Scientist: The target is an acyl-CoA-binding protein from Gammaproteobacteria: MTFSQFCRRAIMPFHTQTVKDYAMSDLQKAFEEALNYVKTAEGDFSPSNEMKLEMYALYKQASEGDVSGSRPGMMDFVGRAKYDAWSKLQGVSKDEAMQRYVDVIADLKKRYS

The starting design is an antibody Fv: VH: QVQLQESGPGLVKPSETLSLTCTVSGFSSDDDFDHWVRQAPGKGLEWLGVIGSDGKTYYNTPFTSRLTISVDTSKNQFSLKLSSVTAADTAVYYCARSDDIYAEHWGQGTLVTVSS VL: EIVLTQSPDFQSVTPKEKVTITCRASQSSLLGTHWYQQKPDQSPKLLIKHSNQLASGIPSRFSGSGSGTDFTLTINSLEAEDAATYYCQQTSNYPLTFGQGTKLEIK

Predicted starting complex, target first:
Amino acid sequence: MTFSQFCRRAIMPFHTQTVKDYAMSDLQKAFEEALNYVKTAEGDFSPSNEMKLEMYALYKQASEGDVSGSRPGMMDFVGRAKYDAWSKLQGVSKDEAMQRYVDVIADLKKRYS
Amino acid sequence: QVQLQESGPGLVKPSETLSLTCTVSGFSSDDDFDHWVRQAPGKGLEWLGVIGSDGKTYYNTPFTSRLTISVDTSKNQFSLKLSSVTAADTAVYYCARSDDIYAEHWGQGTLVTVSS
Amino acid sequence: EIVLTQSPDFQSVTPKEKVTITCRASQSSLLGTHWYQQKPDQSPKLLIKHSNQLASGIPSRFSGSGSGTDFTLTINSLEAEDAATYYCQQTSNYPLTFGQGTKLEIK
Repeated sequence: MTFSQFCRRAIMPFHTQTVKDYAMSDLQKAFEEALNYVKTAEGDFSPSNEMKLEMYALYKQASEGDVSGSRPGMMDFVGRAKYDAWSKLQGVSKDEAMQRYVDVIADLKKRYS
Repeated sequence: QVQLQESGPGLVKPSETLSLTCTVSGFSSDDDFDHWVRQAPGKGLEWLGVIGSDGKTYYNTPFTSRLTISVDTSKNQFSLKLSSVTAADTAVYYCARSDDIYAEHWGQGTLVTVSS
Repeated sequence: EIVLTQSPDFQSVTPKEKVTITCRASQSSLLGTHWYQQKPDQSPKLLIKHSNQLASGIPSRFSGSGSGTDFTLTINSLEAEDAATYYCQQTSNYPLTFGQGTKLEIK
């Protein structure tokens, strides 16, 4: 599974606008750009497994807040890894998760540029 | 202190069923992963299968028709049955348990020889 | 099925030197690899879990790293007691699989 396929299946809901905002914060704009970068990344862009789980968790925290739902069954070890990574961010605000996501992507861009 | 001990016959005739039991002491969690792993003489480790405390099993592909792993929670034991054995099934058989999918606590292993 | 290929198959090493053993997965392994040590006539012993987390009671000279398909086990200052066979394992996809092993001898 490519990183882009991982992102499309697991973490990238497509949200069309239904609410008009007069201005997006600079943070919110940066987050959207980072998401689009990941969504369109292919080939040589290859984050570590630890980084992939971190990116998943930060995306979920930024988008949905604290972990919700039941922990996946014990035999779904990938699902558990994703859930557990997200649950470690409990209490992190959506804005803080957005900023950390942006920072992770910025660092990855430096490594692959 | 966690201890695992394999038990069962050391010699099994071809075409018969190899049957082993692992007795566990000193460890039980909400999410126990109980593995069987074998090692043919001079060879590497071969994962056979796992049973979870939720009752679900997964077996390595070559063994799906011959292997049964089961658990007896009242005795804190789990078992292996491998049917229709051949000389290729001669190996040291290890049991292992962990609260995660890797194998943390191992038994000492028991040699099973398949021979006429 | 994810095939794990270790390198080298065999290595003879001088005490106190640094040893690196590699494990390459045929597909990306999201949960990384686990590493086991097996001394002659003994059960395997867990050394490293999830690529880089040291198991309980394991000396700090052992470390692990890697992601995706390429993983390493490092012994930073080899001790005589480290002579053993080392196995990587992936647990990201069923069936769970081991590498073929790396036998380490002391010169």

How does it sit on the target?

Colleague: It has no reliably predicted placement. All structures and binding effects here, however plausible, are computed rather than measured. H: and L: mark the binder's heavy and light chains, unprefixed residues are the target's, and numbering is sequential along each chain.

Scientist: The first step is H:Phe33→Leu in CDR-H1, with no dependable contacts to start from. How does it compare with the starting design?

Colleague: It is predicted to bind better and becomes the current lead. The complex now has a defined pose, with H:Leu33 against Met74, Met75 and Phe77. Leucine probably fits this hydrophobic patch better than the bulkier ring.

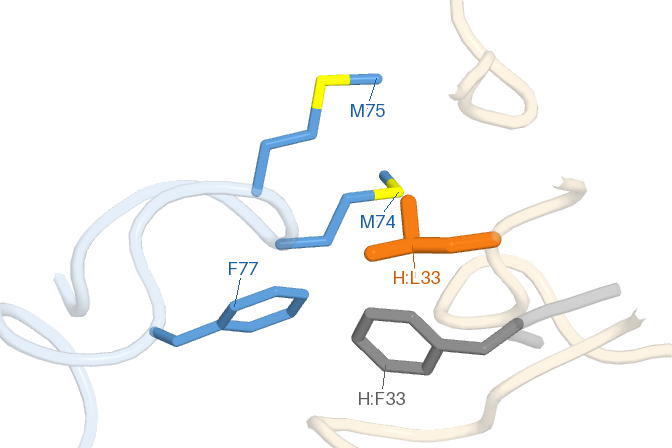
H:Phe33→Leu is shown with Met74, Met75 and Phe77, the old side chain in gray, the new in orange and target residues in blue. Throughout, dashed lines are the polar contacts of just the one model drawn; the text goes by what most predictions agree on, which may be fewer bonds.

Scientist: H:Asp31→Glu lengthens a side chain that forms a salt bridge with Arg80. I need something at least as good as the current lead. Does it clear that bar?

Colleague: Yes, it is predicted to surpass it, and the mutation is kept. Glutamate pairs with both Arg71 and Arg80, and L:Ser67 gains contact with Asn49. The extra methylene seems to bring both arginines within reach.

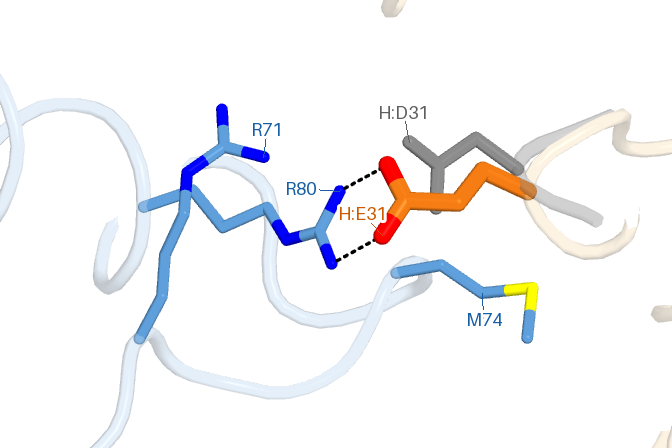
H:Asp31→Glu is shown with Arg71, Met74 and Arg80.

Scientist: Does H:Glu31→Ile, replacing the partner of those two arginines, compromise binding?

Colleague: Yes, predicted binding weakens, so glutamate stays. Isoleucine finds no lasting contact, and L:Ser67 leaves Asn49. The likely cost is the salt bridges, which a hydrocarbon cannot form.

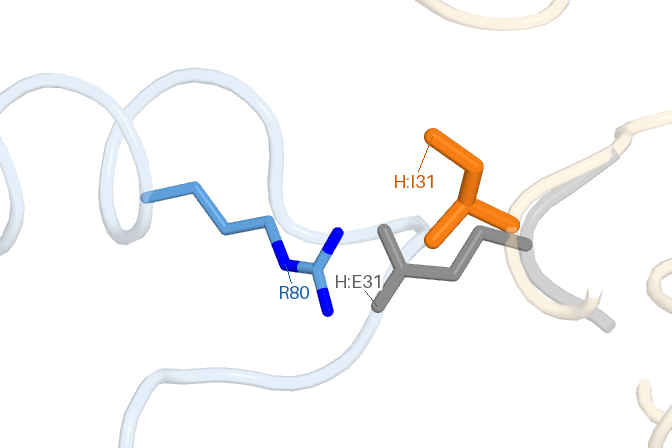
H:Glu31→Ile is shown with Arg80, the old binder overlaid on the new pose.

Scientist: H:Tyr58 in CDR-H2 rests against Met75. Does H:Tyr58→Gln outperform the current lead?

Colleague: Yes, in the predictions it does, and it is carried forward. Glutamine only grazes Met75, so the contacts don't explain the gain.

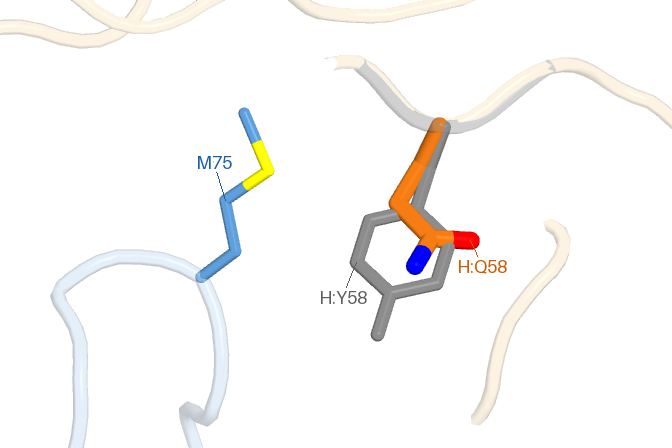
H:Tyr58→Gln is shown with Met75, the old binder overlaid on the new pose.

Scientist: H:Asp30 just brushes Met74. Is H:Asp30→Ser likely to be harmful?

Colleague: No, it is predicted to be neutral, and the current lead stands. Serine brushes Met74 too. Unlike its neighbour H:Glu31, this acid has no salt bridge to lose, which may make it dispensable.

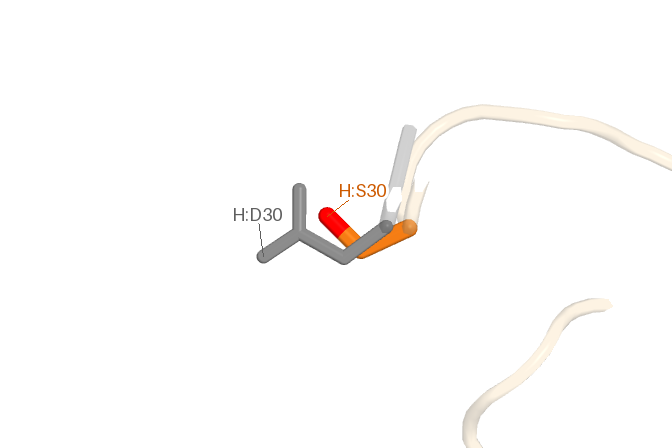
H:Asp30→Ser is shown with no target residue near enough to draw.

Scientist: H:Lys56 lies at the edge of Met75. Is the H:Lys56→Leu variant going to bind worse?

Colleague: Yes, it is expected to, so lysine stays. Leucine makes the same marginal contact with Met75, leaving the loss unexplained.

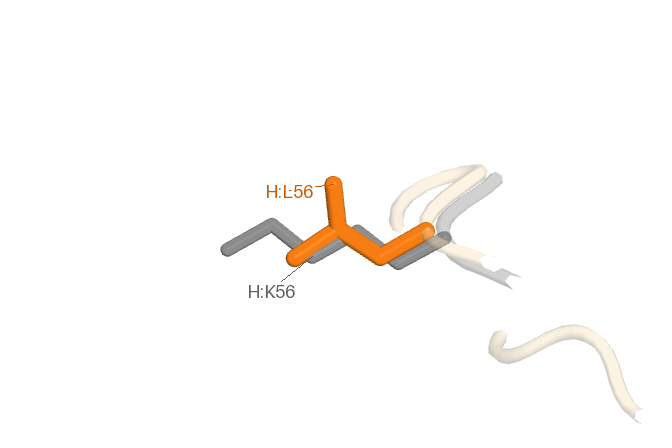
H:Lys56→Leu is shown with no target residue in drawing range.

Scientist: In CDR-L1, L:Leu30 lies against Asn49, Lys52 and Leu53, and its backbone hydrogen-bonds to Asn49. After L:Leu30→Phe, how does the binder compare?

Colleague: Its modelled binding is worse, and leucine is retained. The ring keeps Leu53 but trades Asn49 and Lys52 for Val78 and Lys82. Asn49 loses its bonds to the backbones of both this residue and L:Gly68, suggesting that the larger side chain displaces the loop.

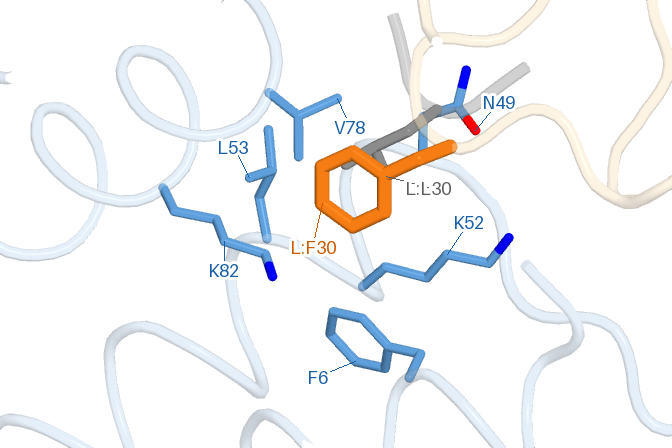
L:Leu30→Phe is shown with Asn49, Lys52, Leu53, Val78 and Lys82.

Scientist: Suppose L:Leu30→Phe comes with L:Leu31→Ile, changing a neighbour that touches Phe77 and Val78. Does the pair at least match the current lead?

Colleague: No, it is predicted to fall short, and neither is kept. L:Phe30 meets Lys52, Leu53, Val78 and Lys82. L:Ile31 contacts Phe77, Val78 and Ala81 and bonds to Asn49 through its backbone, while L:Asn52 gains a hydrogen bond to Glu50. Yet the same two backbone bonds to Asn49 disappear, and the additions apparently don't compensate.

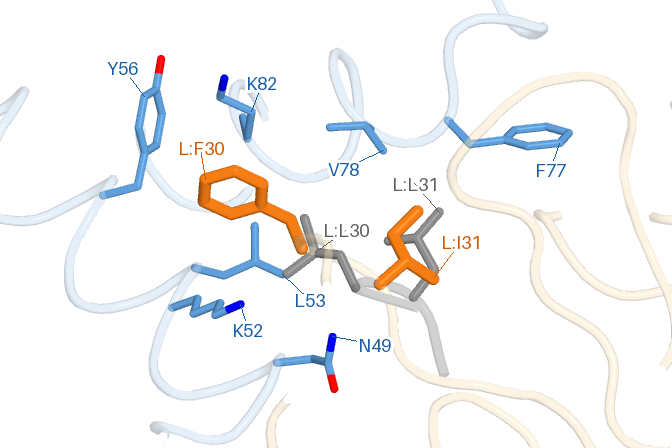
L:Leu30→Phe and L:Leu31→Ile are shown with Asn49, Lys52, Leu53, Phe77, Val78 and Lys82.

Scientist: H:Ile51 hardly reaches Met75. Does H:Ile51→Val outperform the current lead?

Colleague: No, they are predicted to perform alike, so isoleucine remains. Valine is just as peripheral, and the missing carbon probably contributes little.

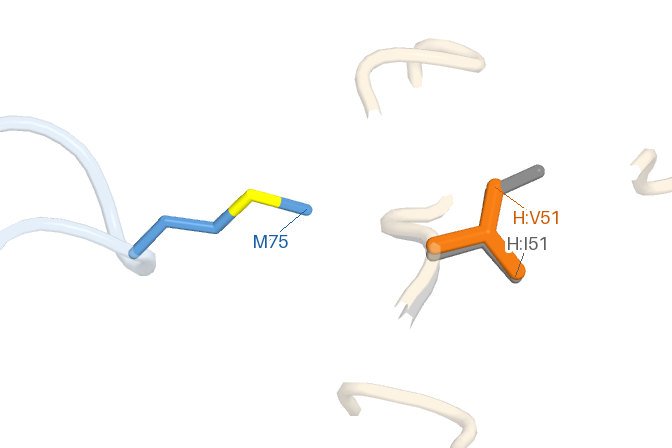
H:Ile51→Val is shown with Met75.

Scientist: H:Tyr102 in CDR-H3 has no consistent target contact. Is H:Tyr102→Pro likely to do harm?

Colleague: No, its computed effect is neutral, and it is not adopted. Proline also lacks a steady partner, which may explain the tolerance. L:Asn52 gains a hydrogen bond to Glu50 and L:Tyr94 meets Phe77, without evident benefit.

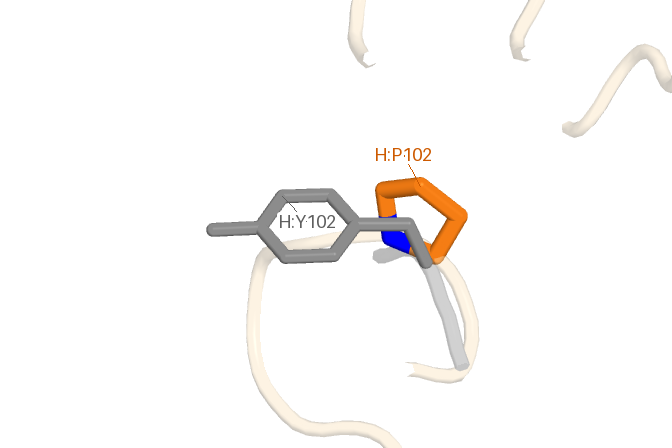
H:Tyr102→Pro is shown with no target residue close enough to include.

Scientist: H:Val50 sits against Met75. Will H:Val50→Trp bind worse?

Colleague: Yes, far worse by prediction, so valine stays. The binder no longer has a reliable placement. Most likely the large indole cannot fit beside Met75.

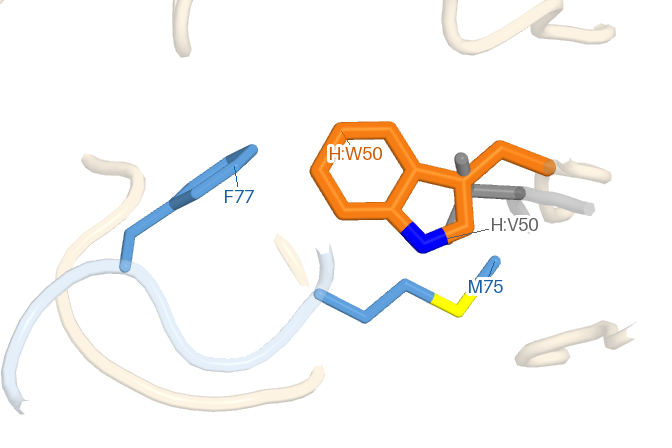
H:Val50→Trp is shown with Met75 and Phe77.

Scientist: L:Ser28 hydrogen-bonds to Lys52. Following L:Ser28→Gln, how does binding compare?

Colleague: It is predicted to be comparable, and serine remains. Glutamine preserves the bond and also reaches Met1, a contact at the target's terminus that seems to add little.

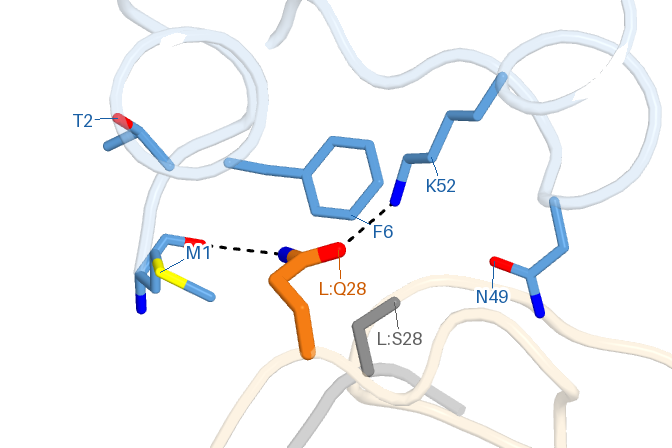
L:Ser28→Gln is shown with Met1, Thr2, Phe6, Asn49 and Lys52.

Scientist: This step combines H:Gln58→Ser, where glutamine grazes Met75, with H:Ile101→Ser, where isoleucine leans on Phe77. Is it at least as good as the current lead?

Colleague: Yes, it is predicted to be better, and both are carried forward. H:Ser58 still grazes Met75 and H:Ser101 still contacts Phe77. L:Asn52 gains the Glu50 bond, and L:Tyr94 reaches Phe77. Smaller side chains may let the light chain settle closer, though those same contacts bring no gain with H:Tyr102→Pro. Neither mutation can be credited alone.

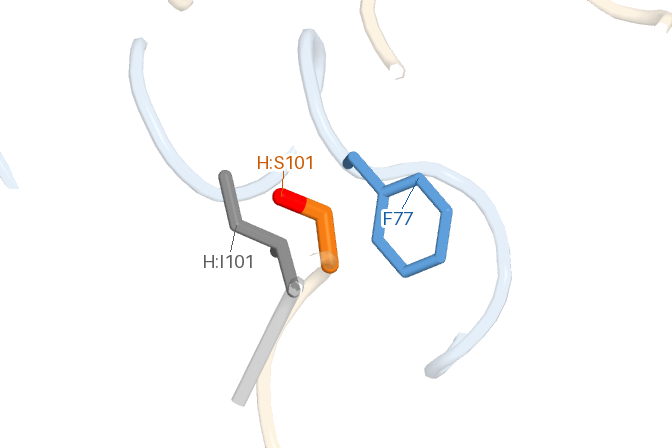
H:Ile101→Ser is shown with Phe77.

Scientist: L:Ser29 bonds to Asn49 through its backbone, and L:Gly32 skims that same residue. Do L:Ser29→Thr and L:Gly32→Gln together compromise binding?

Colleague: Yes, modelled binding suffers, and both are dropped. L:Thr29 only skims Asn49, and L:Leu30 loses its bond there while picking up Lys82. L:Gln32 lies on Phe77, as L:Leu31 trades Phe77 and Val78 for Asn49 and Glu50. The loop appears to shift on the target, but either mutation could be responsible.

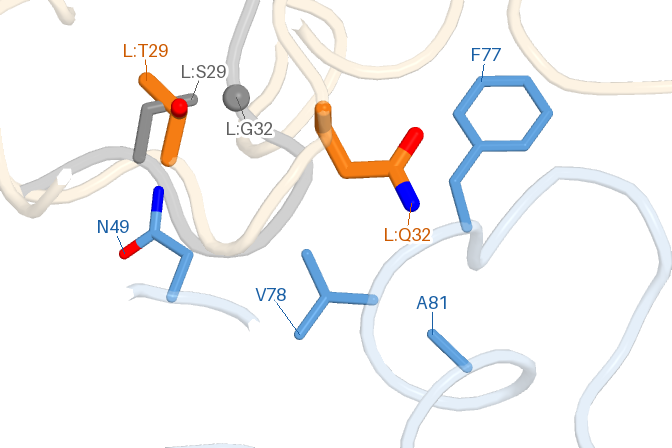
L:Ser29→Thr and L:Gly32→Gln are shown with Asn49, Phe77, Val78 and Ala81, the old binder overlaid on the new pose.

Scientist: L:Tyr94 in CDR-L3 contacts Met75 and Phe77 and hydrogen-bonds to the Met75 backbone. Does L:Tyr94→Ser outperform the current lead?

Colleague: No, it is predicted to underperform, so tyrosine stays. Serine holds no stable contact, and L:Thr91 loses Phe77. Serine has a hydroxyl too, but presumably lacks the reach and packing surface that the ring provides.

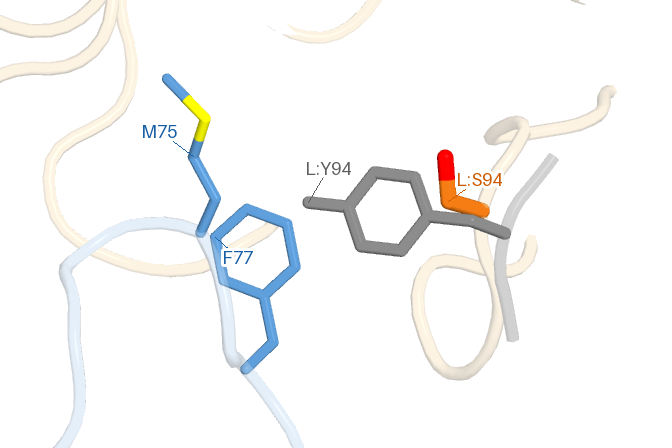
L:Tyr94→Ser is shown with Met75 and Phe77.

Scientist: H:Ser101 touches Phe77. Is H:Ser101→Arg likely to be harmful?

Colleague: Yes, it is predicted to harm binding, and serine is retained. Arginine contacts Phe77 and Ala81, hydrogen-bonds to the Phe77 backbone and forms a salt bridge with Asp84. However, it brings positive charge near Arg71, and L:Tyr94 loses Phe77. Repulsion and crowding plausibly outweigh the additions.

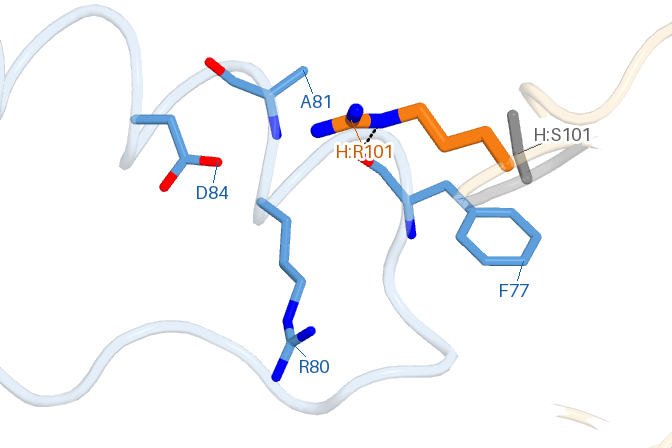
H:Ser101→Arg is shown with Phe77, Arg80, Ala81 and Asp84.

Scientist: Which design is best overall?

Colleague: The one with H:Asp31→Glu, H:Phe33→Leu, H:Tyr58→Ser and H:Ile101→Ser relative to the start. It is predicted to bind far better than the starting design, with a confidently modelled interface: VH: QVQLQESGPGLVKPSETLSLTCTVSGFSSDEDLDHWVRQAPGKGLEWLGVIGSDGKTSYNTPFTSRLTISVDTSKNQFSLKLSSVTAADTAVYYCARSDDSYAEHWGQGTLVTVSS VL: EIVLTQSPDFQSVTPKEKVTITCRASQSSLLGTHWYQQKPDQSPKLLIKHSNQLASGIPSRFSGSGSGTDFTLTINSLEAEDAATYYCQQTSNYPLTFGQGTKLEIK

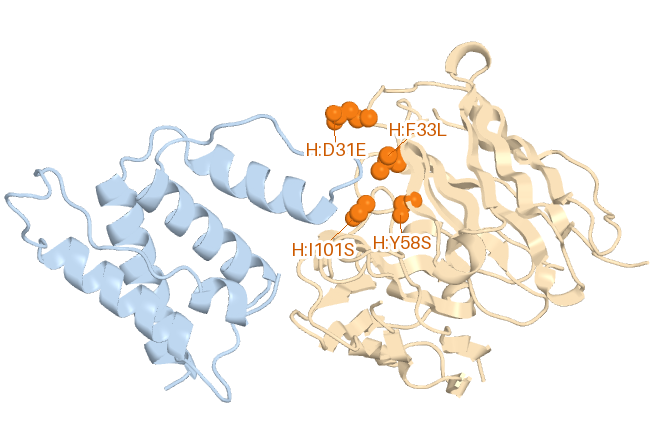
The whole final complex is shown with the target pale blue, the binder pale orange and side chains that differ from the start as orange spheres.

Scientist: What does this target want from a binder?

Colleague: The predictions favor a close fit around the hydrophobic patch of Met74, Met75, Phe77 and Val78. That means leucines at H:33 and L:31, with tyrosine at L:94 for both packing and a hydrogen bond. L:Thr91, L:Leu96 and H:Ser101 complete the surroundings of Phe77. Serines at H:58 and H:101 are favored as a pair.

Around the patch, they favor an acid at H:31 long enough to reach Arg71 and Arg80. They also favor a light chain that offers Asn49 the backbones of L:Ser29, L:Leu30 and L:Gly68, with leucine at L:30 against Lys52 and Leu53. Polar side chains at L:28 and L:52 supply hydrogen bonds to Lys52 and Glu50.

They disfavor large aromatics at H:33, H:50 and L:30, hydrophobic replacements at H:31 and H:56, arginine at H:101, and enlarging L:29 and L:32 together. Extra contacts alone do not ensure better predicted binding, especially when established ones are lost.